Changes to a minibinder against HmoA

The target was the heme-degrading monooxygenase HmoA from Actinomycetes.

Target sequence: MALEIALIDVVAGQEEAFEAAYREARRQLTAAGALSIRMTRGIETPTRFVLLVEWDSVETHEAFRAGEGFPIWRGLIGPHFANAPHVEHFNDVEG

Starting binder: DEFPRRVEEEVLAPLRPLARRLGVDEADMERKFRLMLPGYTLNYLYRYRQARSPEEKRALRRAFREYYRALGREIARALRYVARKRRRRNQ

Every structure and binding effect below was computed, not measured.

The first mutant changed the binder's L to I at position 35, M to F at 36 and E to R at 66. L35 had rested on target P71 and M36 on target F70, P71 and R74, while E66 grazed target A84. After these changes, predicted binding was far looser. I35 and F36 kept the same partners, and R66 hydrogen-bonded to target N83, so the contacts left the loss unexplained. The starting binder remained the template, the best design so far.

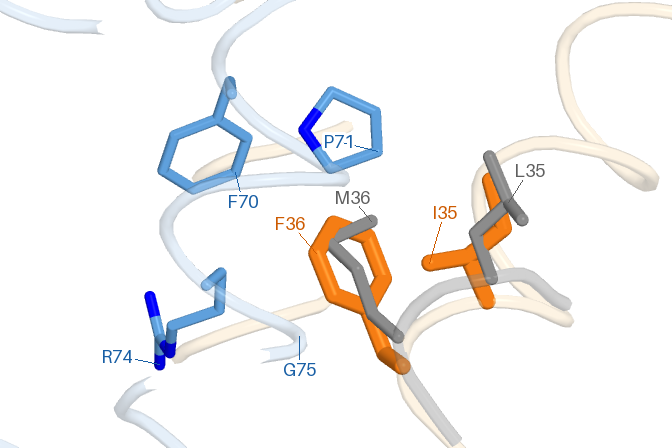
M to F at 36 and L to I at 35 near target F70, P71 and R74, with old side chains gray, new ones orange and target residues blue. Only one of the repeated predictions is pictured each time, with dashes for its possible hydrogen bonds; the text goes by what most predictions agree on, which may be fewer bonds.

Binder N43, which hydrogen-bonded to target Q14 and lay against P79, was changed to V. With this change, the modelled complex was much less stable. Valine only brushed those residues, probably because its short, nonpolar side chain cannot replace the amide's hydrogen bond.

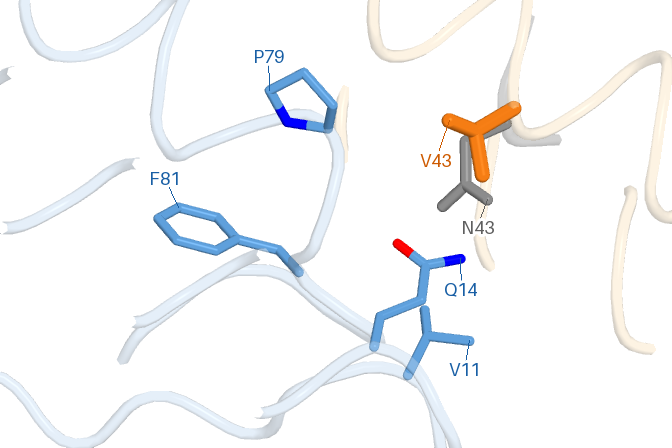
N to V at 43 near target Q14 and P79.

Next came L to M at position 35, A to S at 70 and Y to F at 81. Binder L35 had touched target P71, A70 had skimmed target A84, and Y81 had covered target E59, E62, A63 and A66. This mutant's predicted affinity was higher than the template's. The partners stayed the same, and no single change could be credited. All three were carried forward.

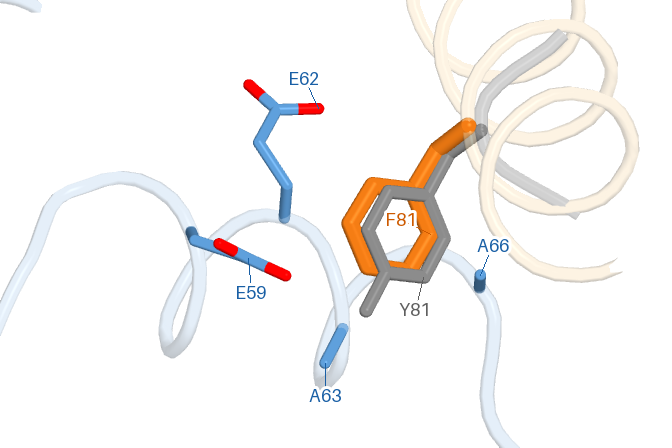
Y to F at 81 near target E59, E62, A63 and A66.

Binder K85 formed a salt bridge with target E59 in the new template. K to M at position 85 left predicted binding about as it was, and was not kept. Methionine lay against E59, suggesting that this charge pair was replaceable.

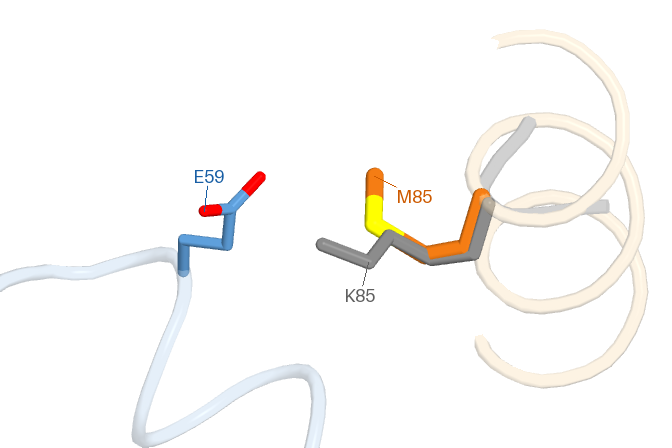
K to M at 85 near target E59.

G to M at position 39, N to H at 43 and R to W at 77 were evaluated together. Binder G39 had grazed target P79, N43 had hydrogen-bonded to target Q14, and R77 had sat near the like-charged target R65. Computed binding was far weaker than the template's. M39 brushed target G75, H43 kept the hydrogen bond and met P79, and W77 leaned on target E62 and R65. Binder E74 lost its salt bridge to target R74, one possible contributor.

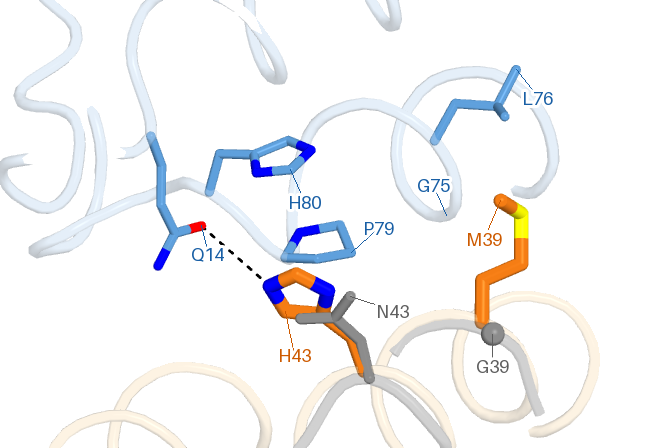
N to H at 43 and G to M at 39 near target Q14, G75 and P79, with the old binder laid onto the new pose.

Another mutant combined E to I at position 66, R to F at 77 and A to V at 78. Binder E66 had skimmed target A84, R77 had neighboured target R65, and A78 had rested on target R65 and A66. Once these changes were made, the modelled interaction was badly undermined. I66 had no lasting contact, F77 met target E62 and R65, and V78 kept only A66. Binder E74 traded its bridge to target R74 for contact with F70, and binder F81 left target E59, hinting that helix 3 sat differently.

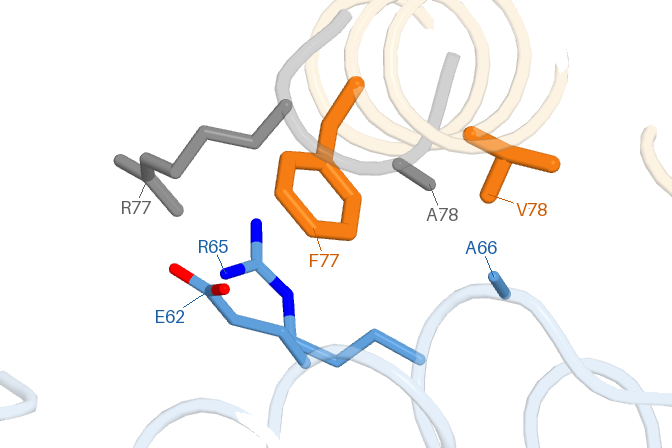
A to V at 78 and R to F at 77 near target E62, R65 and A66.

Binder Y67 hydrogen-bonded to target R74 and lay against both it and target F81. After Y to R at position 67, the binder was expected to bind about as before. Arginine still touched target F81 and hydrogen-bonded to the backbone of target G78, P79 and F81, perhaps an even exchange. The template kept tyrosine.

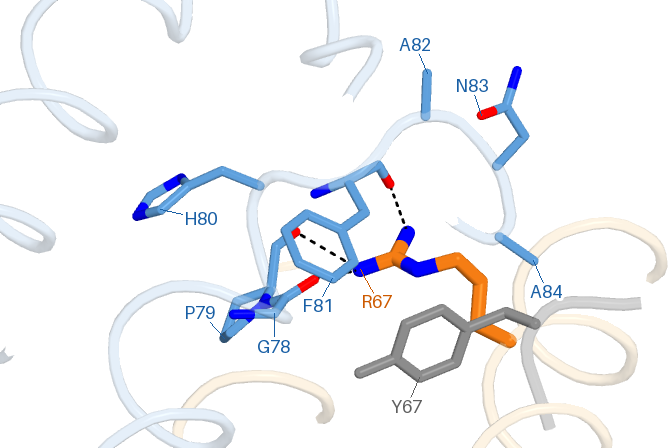
Y to R at 67 near target G78, P79 and F81.

Binder L71 nestled against target F70 and R74. With L to H at position 71, the complex was predicted to be far less stable. The mutant could not be placed reliably on the target, so its contacts were unknown. A polar ring may be a poor substitute for leucine beside F70.

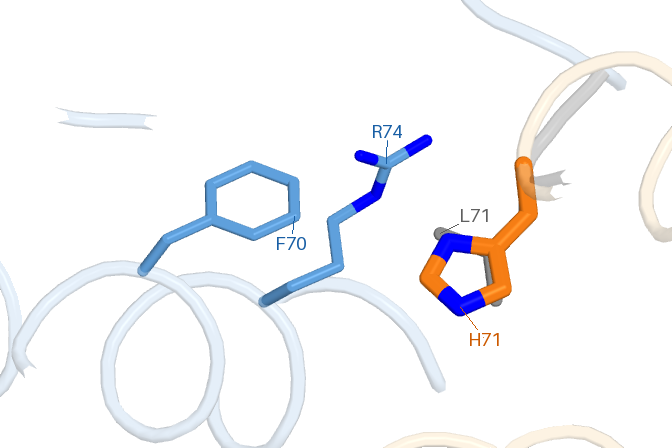
L to H at 71 near target F70 and R74.

A to K at position 78 replaced a methyl group lying against target R65 and A66. The mutant's computed affinity was far below the template's. Lysine touched both residues and target F70, but binder Y67 and L71 no longer rested on target R74. A long, positive side chain may have crowded this spot or repelled R65.

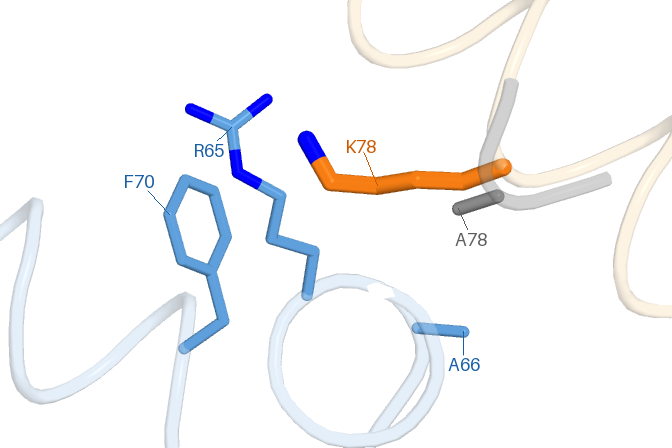
A to K at 78 near target R65, A66 and F70.

Binder R47 lay along target V11. R to K at position 47 weakened predicted binding. Lysine scarcely reached V11, and binder E74 lost its bridge to target R65, although binder N43 gained a hydrogen bond to the target P79 backbone. Since the charge was conserved, arginine's reach and shape probably mattered.

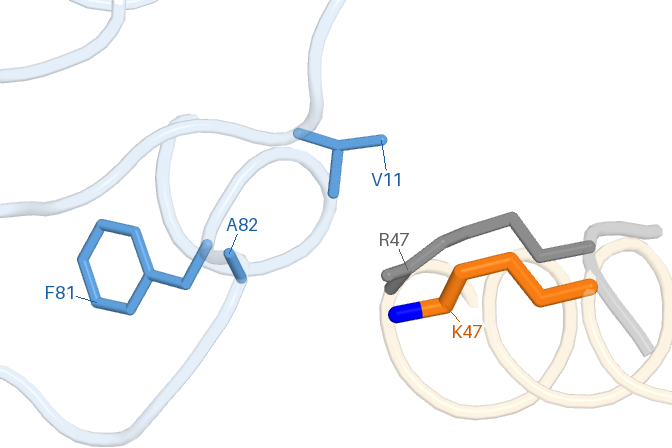
R to K at 47 near target V11.

Y to S at position 40 was evaluated next, where the binder's ring had rested on target P79. This mutant was predicted to bind more strongly, and became the template. Serine only brushed target G78 and P79, while binder Y67 eased off target R74 and binder A78 off target R65. These contacts did not explain the gain, though less bulk may suit the surface around P79.

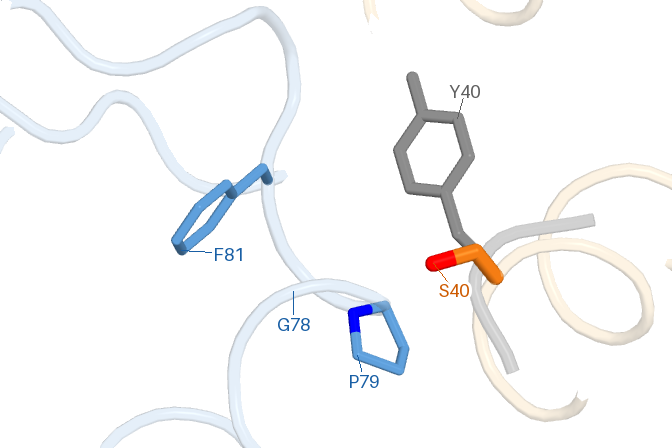
Y to S at 40 near target G78, P79 and F81.

The next mutant carried R to K at position 31, Y to E at 67 and A to Q at 78. Binder R31 had formed a salt bridge with target E68, Y67 had touched target F81, and A78 had touched target A66. Once these changes were made, the predicted interaction was severely weakened. No trustworthy arrangement emerged, so the loss could not be traced to a contact or a single change.

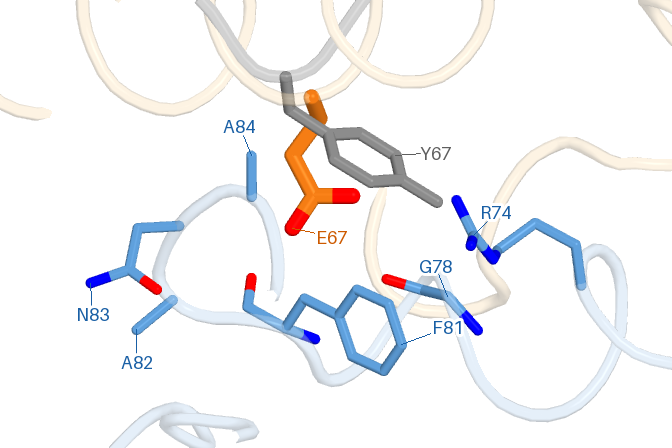
Y to E at 67 near target R74, G78 and F81, with the mutant laid onto the earlier design's pose.

Binder G39 made only glancing contact with target P79. After G to P at position 39, modelled binding was much looser. The new ring sat against P79, but proline lacks a backbone amide hydrogen and may have distorted binder helix 2 or crowded the target.

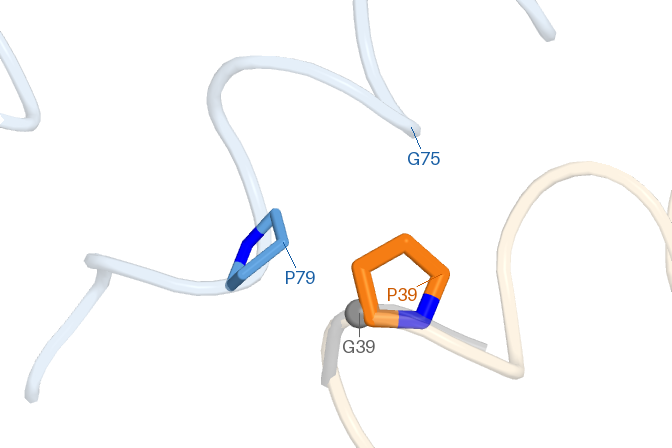
G to P at 39 near target G75 and P79.

Binder R84 formed a salt bridge with target E62. Given R to H at position 84, the complex was expected to be about as stable as before. Histidine found no steady partner, but binder R77 took up a bridge to E62, possibly compensating. The template stayed.

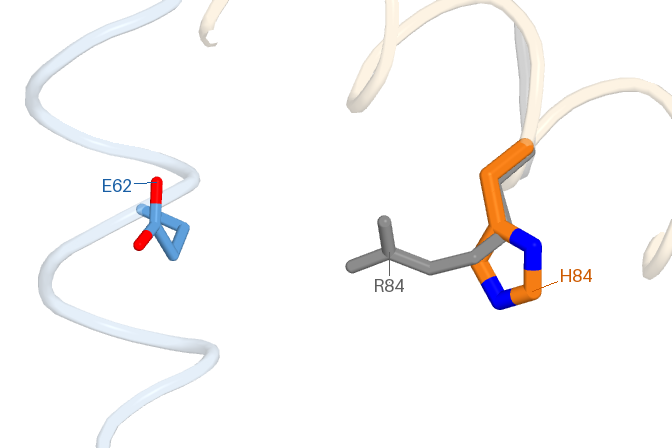
R to H at 84 near target E62.

D to E at position 28, F to Y at 81 and R to Q at 88 followed. Binder D28 had sat near the like-charged target E68, F81 had covered target E59, E62, A63 and A66, and R88 had bridged to E59. Predicted affinity seemed about the same as the template's, and nothing was kept. E28 and Y81 had the same neighbours, while Q88 lost contact, suggesting that its bridge was dispensable.

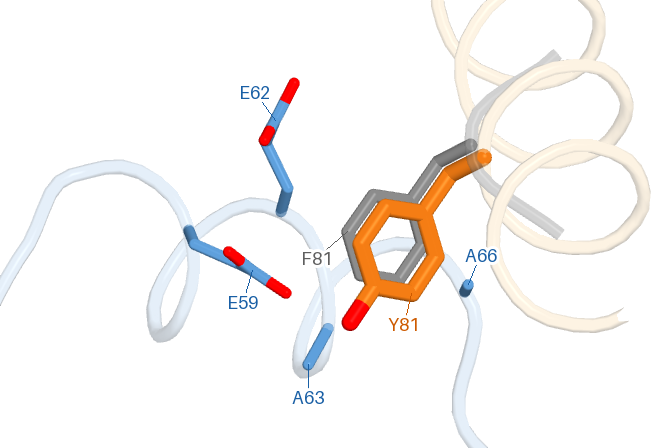
F to Y at 81 near target E59, E62, A63 and A66.

Another mutant had M to Q at position 36, R to G at 77 and R to L at 88. Binder M36 had touched target F70, P71 and R74, R77 had neighboured target R65, and R88 had paired with target E59. The changes left computed binding roughly unaltered and were not kept. Q36 retained P71 and R74, G77 and L88 had no lasting contacts, and binder E74 lost its bridge to R65. Relief of charge repulsion may have offset the losses.

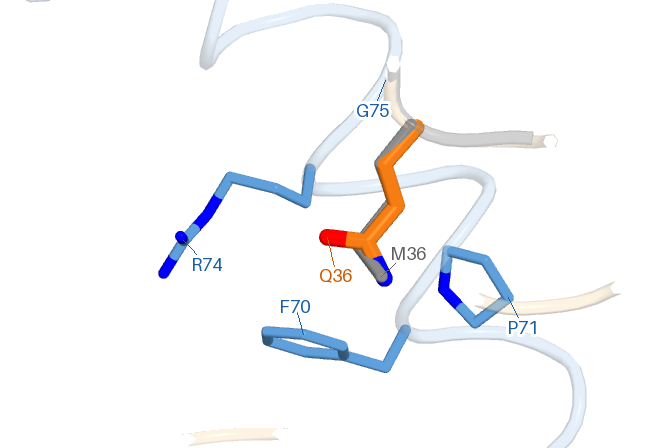
M to Q at 36 near target F70, P71 and R74.

G to M at position 39, where the binder skimmed target P79, was then evaluated alone. This mutant was predicted to bind more weakly than the template. Methionine pressed on P79, and binder N43 hydrogen-bonded to that residue's backbone. As with proline, added contact did not help, perhaps because space was tight.

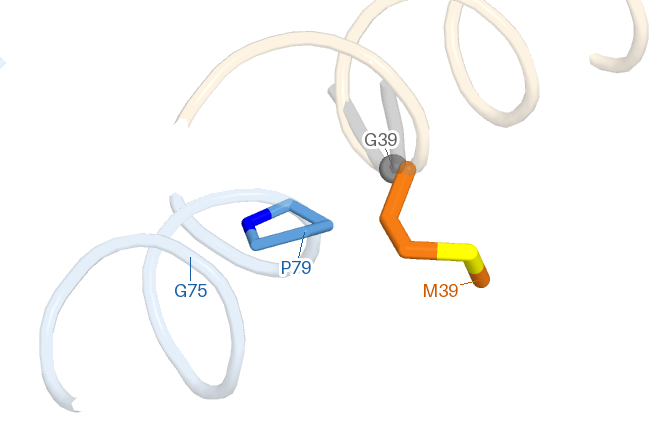
G to M at 39 near target G75 and P79.

G to A at position 39 was combined with R to S at 47 and V to I at 82. Binder G39 had grazed target P79, R47 had rested on target V11, and V82 had brushed target A66. Once these changes were made, the modelled interaction was greatly undermined. A39 and I82 settled against P79 and A66 respectively, while S47 lost V11. The result agreed with the single changes at 39 and 47, without isolating a cause.

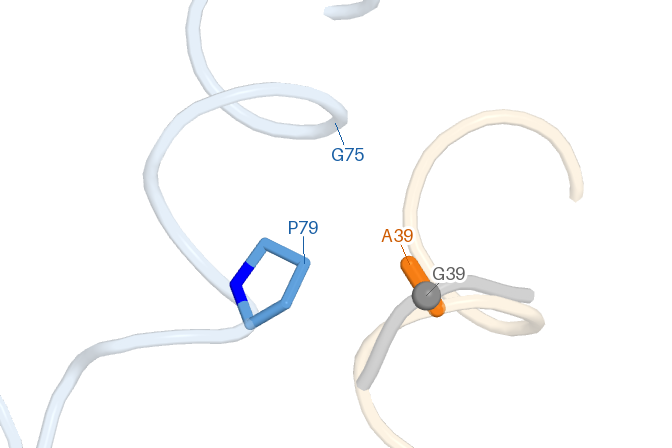
G to A at 39 near target G75 and P79.

The best design overall carried L to M at position 35, Y to S at 40, A to S at 70 and Y to F at 81. It was predicted to bind better than the starting binder, with a confidently modelled interface.

Final binder: DEFPRRVEEEVLAPLRPLARRLGVDEADMERKFRMMLPGSTLNYLYRYRQARSPEEKRALRRAFREYYRSLGREIARALRFVARKRRRRNQ

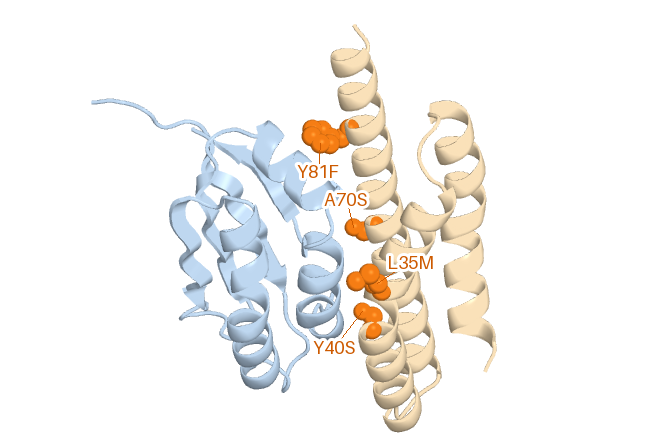
The final complex, with the target pale blue, the binder pale orange and side chains that differ from the start as orange spheres.

On binder helix 2, the predictions favored little bulk facing target P79, with glycine at 39 and serine at 40, along with asparagine at 43 to hydrogen-bond to target Q14 and arginine at 47 to reach target V11. On helix 3, they favored nonpolar leucine at 71 near target F70 and R74, and small alanine at 78 against target A66. The final design also set methionines at 35 and 36 against target P71 and an aromatic ring at 81 across target E59 to A66. Binder R31 and K32 paired with target E68, and binder E74 with target R65 and R74, though none of these was changed alone.

The predictions tolerated arginine at 67 and the loss of a salt bridge at 84, 85 or, alongside other changes, 88. They favored avoiding a larger residue at 39, valine at 43, a shorter side chain at 47, histidine at 71 and added bulk at 78.